Designing an antibody Fv against a DUF977 family protein

The target was a DUF977 family protein from Enterobacteriaceae, possibly a single domain of it: MEQSLKKRILKYIRIMQPVKLSTLLSDLNIDRESYYAATLFLRQERKIIQAGRFGIFAGDEAYMEWRAKHGRQINNNVP

The starting design was an antibody Fv with these VH and VL chains: VH: QVQLQESGPGLVKPSETLSLTCTVSGGSISRPVWSWIRQPPGKGLEWIGYINQSGVTNYNPSLKSRVTISVDTSKKQFSLKLSSVTAADTAVYYCARLPVSRDPFAPDIWGQGTMVTVSS VL: QSALTQPASVSGSPGQSITISCTGTSSDVGDLDDVSWYQQHPGKAPKFMIYDASKRASGVSNRFSGSKSGNTASLTISGLQAEDEADYYCSSDGASSGWAFGGGTKLTVL

The two are predicted to dock like this:
């Protein structure tokens, strides 16, 4: 069951990224404890990236691609 | 009740850009994930890509270099552009809703489809 | 090379039951917990029939049922009727490979 939940969470994030944790919990009807238990290794392997105010992403490539498109206005020191 | 309708030119010349619009009625465009799927004549369904509520896209790797999907929430429309088309891009093009909150996690509502022929 | 493999065709007589298989060929589609099935009549858009492997979409007859075991999902049509003659597609999220559709199965009712 935790393996099935783990896959469902990753699928959701892959589709809905960036997404807030509260939205994810509500949409999947799971609690915070279940999320962290199911995603422990996904987070350790960086298959899930929790990027603070930017939300949750399905891995480094997705996060960096999103930052390149949407985050450039925040970094005034990049040419 | 959500309804989807594809529109755009039915004939596109090789090397040009195929451009289609899907108009969403009877619902909000801002929450569900919106997708494009195509079907060459006599062949199976091929997923093209989707765009989510945050404007983030995911594309079929075989098409990714040529595909752009975008959304205009004020017009309740989302669009597909496929550049550098060839005869292999001749297909019926469908837009579809991919609801991701609760069930189902699958394209559930489809437009009727529009035929696009790539011909010289 | 689809991530999901279906037989090209199946046939059955009115009143019989038939099963259409959908087998995952890559780790990207996993154990098919999220598989969906579509029915497509000629000239029409696909109709959403089954989702999450076994749940029927709204308005779909209970003659249609889905199941899975391991990397294979199955669509079973009982009490076969002439209007069931159509193409059938399975679909699943292929993760990094993107959303996958099987190659389709043509059902002929004899």
């Amino acid at each position: 069951m935790e393996q099935s939940l783990k896959k469902r969470i990753l699928k959701y994030i892959r589709i809905m990224q960036p997404v807030k944790l509260s939205t994810l919990l509500s949409d999947l009807n799971i609690d915070r404890e279940s999320y962290y238990a199911a995603t422990l290794f996904l987070r350790q392997e960086r298959k899930i990236i929790q990027a603070g105010r930017f939300g949750i992403f399905a891995g480094d490539e997705a996060y960096m691609e999103w930052r390149a498109k949407h985050g450039r206005q925040i970094n005034n020191n990049v040419p | 009740q959500v309804q989807l309708q594809e529109s755009g030119p039915g004939l596109v010349k090789p090397s040009e850009t195929l451009s289609l619009t899907c108009t969403v009625s009877g619902g909000s465009i801002s929450r569900p994930v919106w997708s494009w799927i195509r079907q060459p004549p006599g062949k199976g369904l091929e997923w093209i890509g989707y765009i989510n509520q945050s404007g983030v896209t995911n594309y079929n790797p075989s098409l990714k270099s040529r595909v752009t999907i975008s959304v205009d929430t004020s017009k309740k429309q989302f669009s597909l552009k496929l550049s550098s088309v060839t005869a292999a891009d001749t297909a019926v093009y469908y837009c579809a809703r991919l609801p991701v909150s609760r069930d189902p996690f699958a394209p559930d509502i489809w437009g009727q489809g529009t035929m696009v022929t790539v011909s010289s | 090379q689809s991530a999901l493999t279906q037989p090209a065709s199946v046939s059955g007589s009115p009143g019989q039951s038939i099963t259409i298989s959908c087998t995952g060929t890559s780790s990207d589609v996993g154990d098919l917990d999220d598989v969906s099935w579509y029915q497509q009549h000629p000239g029409k858009a696909p109709k959403f029939m089954i989702y999450d492997a076994s749940k029927r979409a709204s308005g779909v007859s209970n003659r249609f049922s889905g199941s899975k075991s391991g990397n294979t999902a199955s669509l079973t049509i009982s009490g076969l009727q002439a209007e069931d003659e159509a193409d059938y597609y399975c679909s699943s999220d292929g993760a990094s490979s993107g959303w996958a559709f099987g190659g389709g199965t043509k059902l002929t009712v004899l």

All structures and binding outcomes here were computed, and none was checked by experiment. Numbering is sequential along each chain. Binder residues carry the prefix VH or VL, and residues without a prefix belong to the target.

The site combined a basic helix, the hydrophobic pair I15 and M16 at its end, and the loop residues Q17 and P18. In the starting model, VL D31, VL D34 and VL D93 formed salt bridges with K7, K11 and R14, respectively. VH V33, VH Y50 and VH L98 surrounded I15, while VH N52 hydrogen-bonded to the nearby target backbone. VH F105 lay against K11, Y12 and L28, and VH R31 paired with D27. Each round was compared with the best design so far, called the parent sequence.

Round 1 introduced VH Q53P, for which predicted binding was higher. The glutamine, in CDR-H2, had rested on M16 and hydrogen-bonded to its backbone. Proline kept the packing without that bond, and VH N52 also settled against M16. Proline restricts the backbone, so it may have held the loop in a suitable shape. The mutation was carried forward.

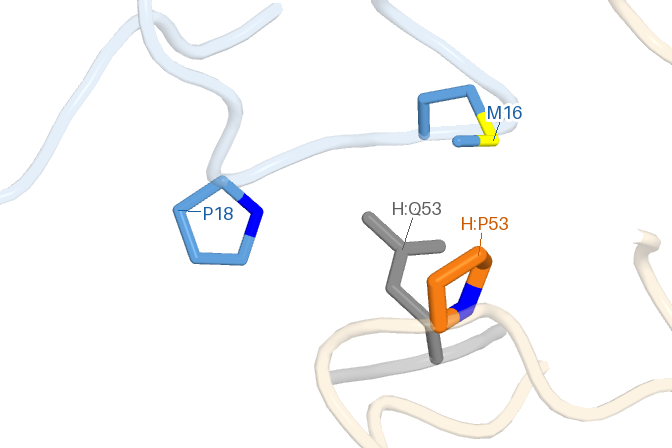
VH Q53P beside M16 and P18, with the old side chain in gray, the new one in orange and target residues in blue. In every panel, a dashed line is a polar contact in that particular model; the text follows the consensus of the predictions, so the two can differ.

Round 2 tested VH S101T. According to the prediction, this variant bound about as well as the parent sequence. The CDR-H3 serine had packed against D27, whereas threonine only grazed it, suggesting that this contact mattered little. Serine stayed.

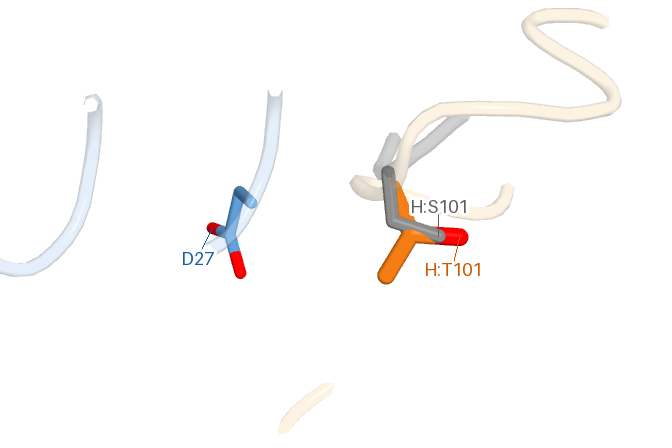
VH S101T next to target D27.

Round 3 combined VH P107F and VL G30K, and the predicted effect was stronger binding. Neither position, in CDR-H3 and CDR-L1 respectively, touched the target consistently before or after. The contacts therefore did not explain the gain, and neither mutation could be credited alone. Both entered the parent sequence.

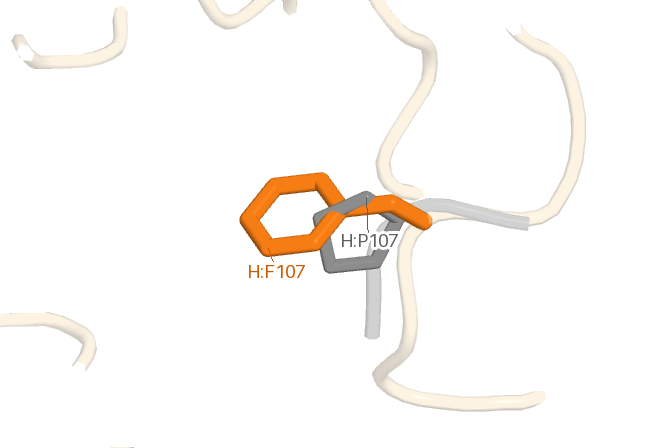
VH P107F, with no target residue near enough to be drawn.

In round 4, VH V100I made no appreciable difference to modelled binding. Valine at this CDR-H3 position had contacted M16, and the longer isoleucine reached Y12 and I15 as well. Broader hydrophobic contact did not by itself make a better design, and valine was retained.

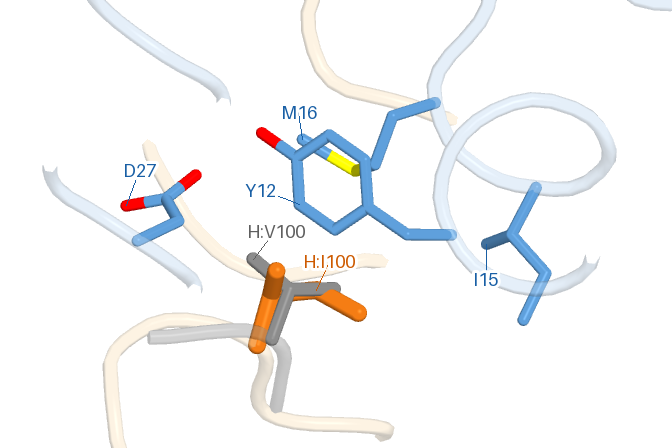
VH V100I among target Y12, I15, M16 and D27.

Round 5 paired VH S101T with VH F105Y, and computed binding was lower. Threonine sat closer to D27. The CDR-H3 phenylalanine had lain against R8, K11 and Y12, whereas tyrosine contacted K11 and I15, and VH V100 replaced VH L98 against I15. Because VH S101T had been neutral in an earlier parent sequence, suspicion fell on the added tyrosine hydroxyl, although it was not tested alone. Both mutations were dropped.

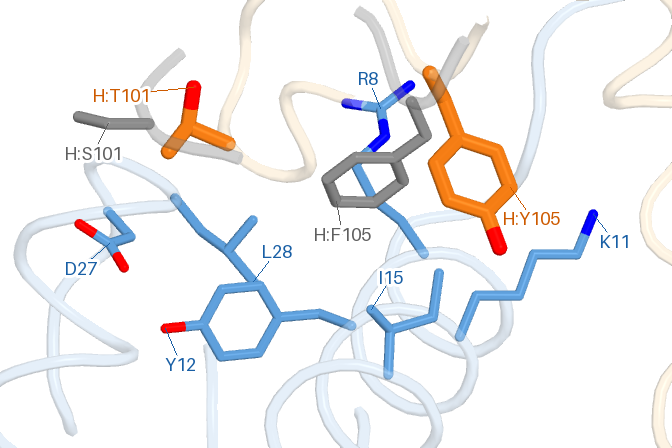
VH F105Y and VH S101T with target R8, K11, Y12, I15, D27 and L28.

Round 6 brought VH Y50E and VH V100L, a variant predicted to bind worse than the parent sequence. The CDR-H2 tyrosine had packed against I15, which glutamate scarcely reached. Leucine contacted I15 and M16, VL W99 met I15, and the VL A95 backbone gained a hydrogen bond to R14. Putting a charge in place of a ring beside a hydrophobic residue was a plausible cost, but the mutations were not separated. Neither was kept.

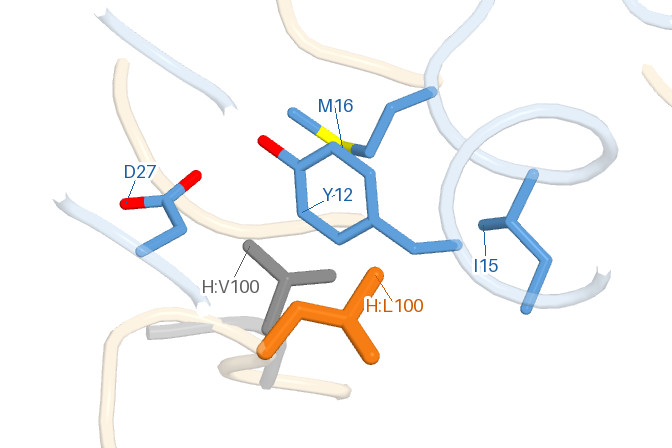
VH V100L near target Y12, I15, M16 and D27.

In round 7, the expected effect of VH P53T was weaker binding. Threonine rested on M16 just as proline had, so the contacts offered no explanation. Proline had now outperformed both glutamine and threonine, consistent with a role in shaping the loop, and it stayed.

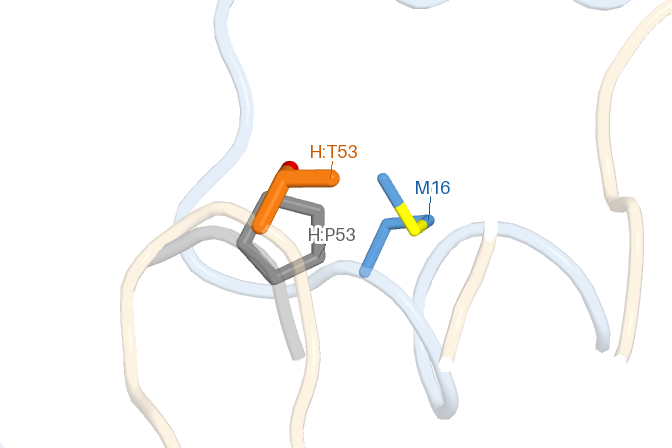
VH P53T beside target M16.

Round 8 joined VH P53Q with VH F105I, which together were predicted to impair binding. Glutamine restored the hydrogen bond to the M16 backbone. Isoleucine kept the contact with K11 but lost R8 and Y12, while VH V100 picked up I15. Undoing round 1 presumably contributed, and removing the broad aromatic face may have added to the loss. The parent sequence was unchanged.

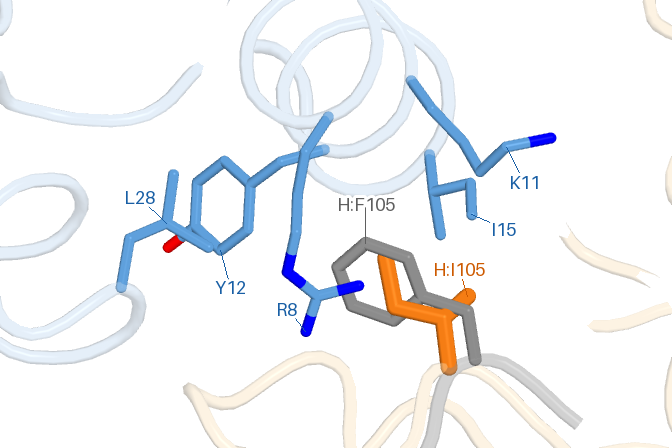
VH F105I with target R8, K11, Y12, I15 and L28.

For VL G94T, in round 9, modelled binding held steady. The CDR-L3 glycine had made no lasting target contact, and threonine merely brushed R14. There seemed to be room for a side chain but little for it to do, and the mutation was not adopted.

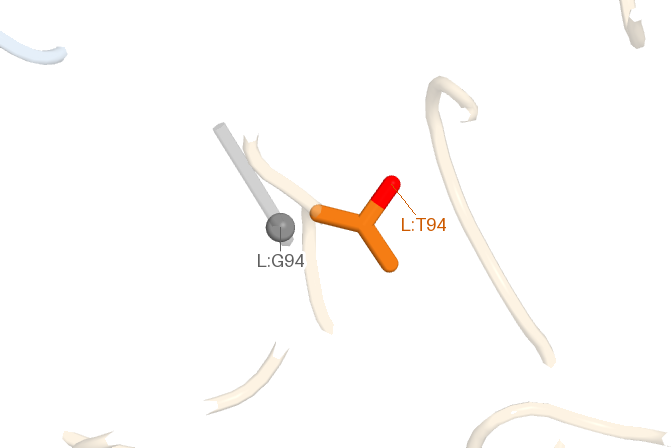
VL G94T, with no target residue within drawing range.

Round 10 tested VL D52W with VL G94K, and the variant was predicted to bind much like the parent sequence. The CDR-L2 aspartate had only skimmed R8, whereas tryptophan lay against R8 and K11. The new lysine hardly touched R14. Elsewhere, VH V100, VH F105 and VL W99 gained contact with I15, while VH L98 lost it and VH F105 left R8. These gains and losses may have cancelled, and neither mutation was retained.

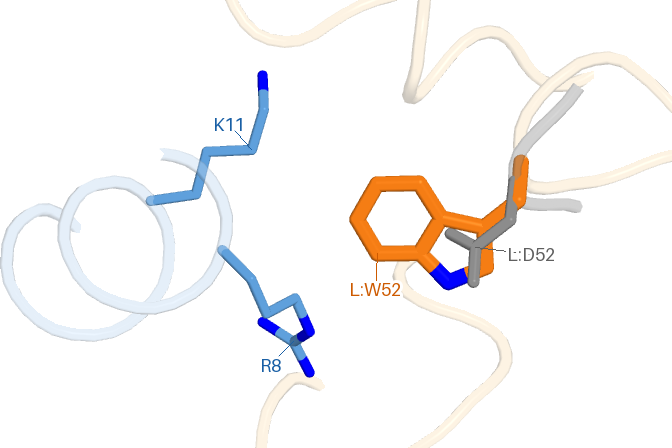
VL D52W beside target R8 and K11.

Round 11 introduced VH S101G and VL W99Y, which left computed binding neither stronger nor weaker. The serine's faint contact with D27 gave way to hydrogen bonds from the backbones of VH G101 and VH R102 to R8. In CDR-L3, tyrosine lightly touched K11 and I15 where tryptophan had held no stable contact, and VL D93 moved against K11. The added bonds brought no evident benefit, so the parent sequence stood.

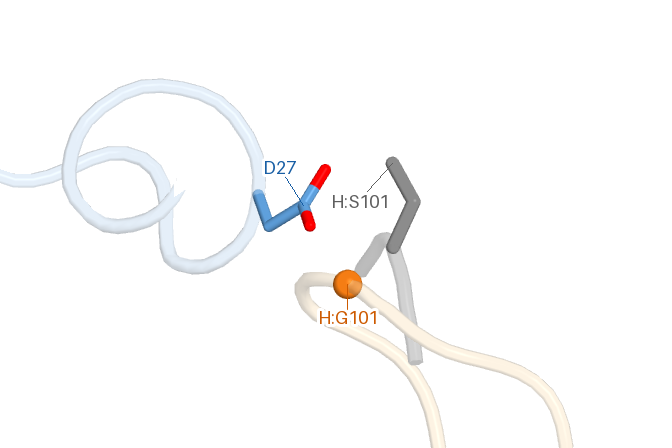
VH S101G near target D27.

In round 12, VH V56R with VH P99E was predicted to improve binding. The CDR-H2 valine had only grazed Q17, P18 and W66. Arginine, longer and positively charged, lay along Q17 and formed a salt bridge with E65. VH position 99, in CDR-H3, had no consistent target contact with either side chain. VH V100 and VH F105 gained I15, the VH R102 backbone bonded to R8, and VH S54 lost a hydrogen bond to the P18 backbone. The salt bridge was an attractive explanation, but an indirect effect of replacing the proline could not be excluded. Both mutations were carried forward.

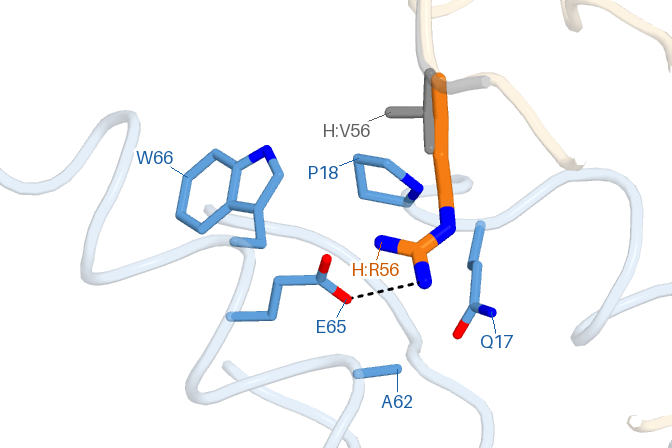
VH V56R with target Q17, P18, A62, E65 and W66.

Round 13 combined VH S54A and VL W99F, for which expected binding was about level. Alanine kept the CDR-H2 serine's packing against P18 but lost its hydrogen bond to the Q17 backbone. Phenylalanine sat more closely on I15 than tryptophan had. Either both changes were minor or they offset each other, and neither was kept.

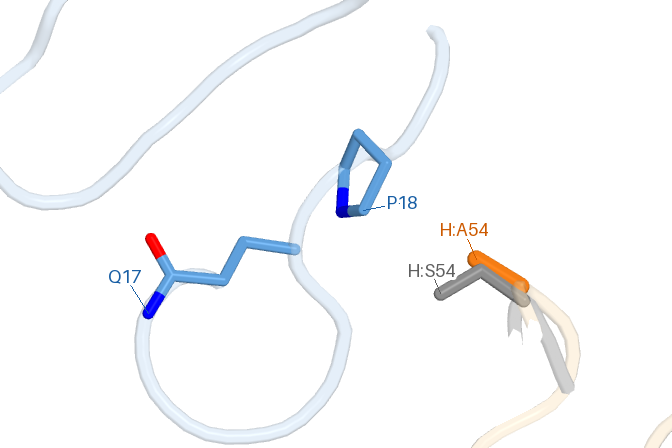
VH S54A beside target Q17 and P18.

Round 14 tested VL D93T. According to the prediction, this variant bound far worse than the parent sequence. The CDR-L3 aspartate had formed a salt bridge with R14, whereas neutral threonine only packed against R14 and I15. The binder shifted on the target: VH V33 left I15, VH N52 traded its bonds to the I15 and M16 backbone for one to D27, and VH R31 met S26 and N29. Since a single mutation did all this, the charge pair appeared to anchor the binder's orientation. Aspartate stayed.

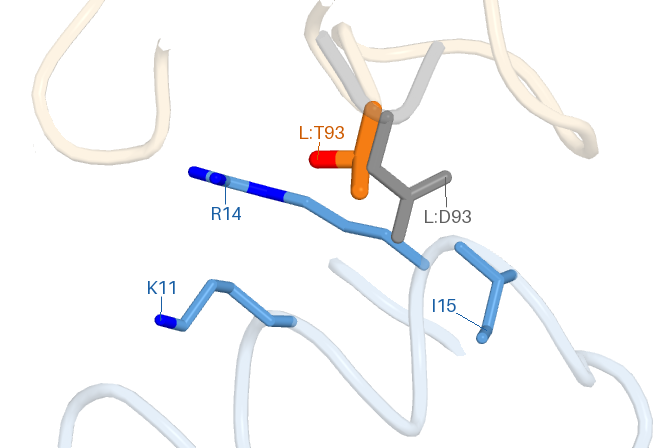
VL D93T with target K11, R14 and I15, the old binder superimposed on the new pose.

In round 15, the predicted effect of VH N52A with VH R56H was little change in binding. Alanine still contacted M16 but lacked the asparagine's hydrogen bonds to the backbone of I15, M16 and Q17. Histidine gave up the E65 salt bridge, bonded to the R14 backbone and packed against I15 and Q17, while VH L98 left I15. The new contacts may have compensated, or the old ones may have mattered less than they appeared to. The pair was not adopted.

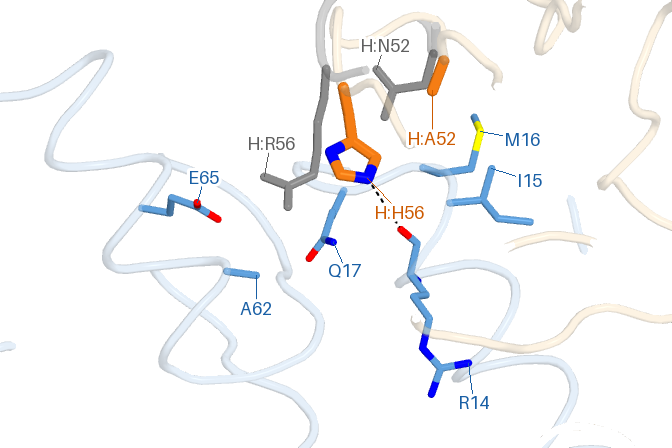
VH R56H and VH N52A with target R14, I15, M16, Q17, A62 and E65.

Round 16 paired VH R31F with VH Y50F, a combination predicted to impair binding severely. In CDR-H1, the salt bridge to D27 was replaced by phenylalanine packing against N29. VH F50 still contacted I15, as tyrosine had. The binder again shifted, with VH V33 leaving I15, VH N52 moving from the I15 and M16 backbone to D27, and VH R56 meeting M16. The lost charge pair was the more obvious suspect, but the missing hydroxyl was not tested separately. Both mutations were discarded.

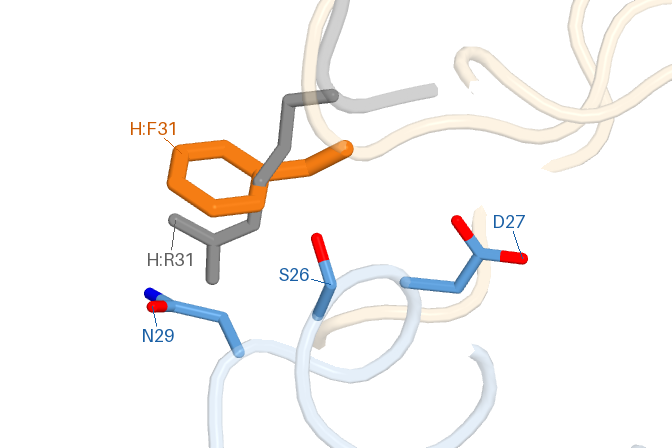
VH R31F with target S26, D27 and N29, the old binder superimposed on the new pose.

The best design was the one from round 12, carrying VH Q53P, VH V56R, VH P99E, VH P107F and VL G30K. Its interface was modelled with confidence, and it was predicted to bind far better than the starting design.

Its sequence was: VH: QVQLQESGPGLVKPSETLSLTCTVSGGSISRPVWSWIRQPPGKGLEWIGYINPSGRTNYNPSLKSRVTISVDTSKKQFSLKLSSVTAADTAVYYCARLEVSRDPFAFDIWGQGTMVTVSS VL: QSALTQPASVSGSPGQSITISCTGTSSDVKDLDDVSWYQQHPGKAPKFMIYDASKRASGVSNRFSGSKSGNTASLTISGLQAEDEADYYCSSDGASSGWAFGGGTKLTVL

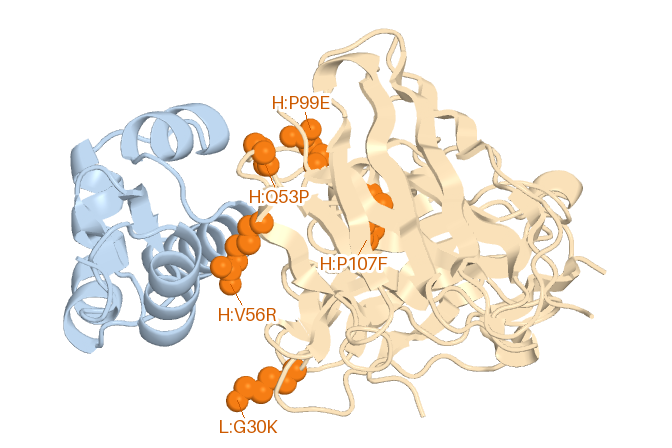
The whole final complex, with the target in pale blue, the binder in pale orange and side chains that differ from the start as orange spheres.

Overall, the predictions favored acidic VL residues facing the basic helix. In the final model, VL D31 and VL D33 paired with K7, VL D52 with R8, VL D34 with K11, and VL D93 with R14, the last having the clearest support. VH supplied the opposite charges, with VH R31 at D27 and the apparently more replaceable VH R56 at E65.

They also favored hydrophobic cover for I15 and M16 from VH V33, VH Y50, VH L98 and VH V100, with proline at VH 53 and phenylalanine at VH 105. VH F107, VH E99 and VL K30 came in with favorable pairs, though their own roles remained unexplained. Extra bulk or hydrogen bonds did not reliably help. The changes to avoid were removing the charge at VL 93, replacing VH P53 and, on the less certain evidence of paired mutations, losing VH R31, placing an acid at VH 50 or substituting VH F105.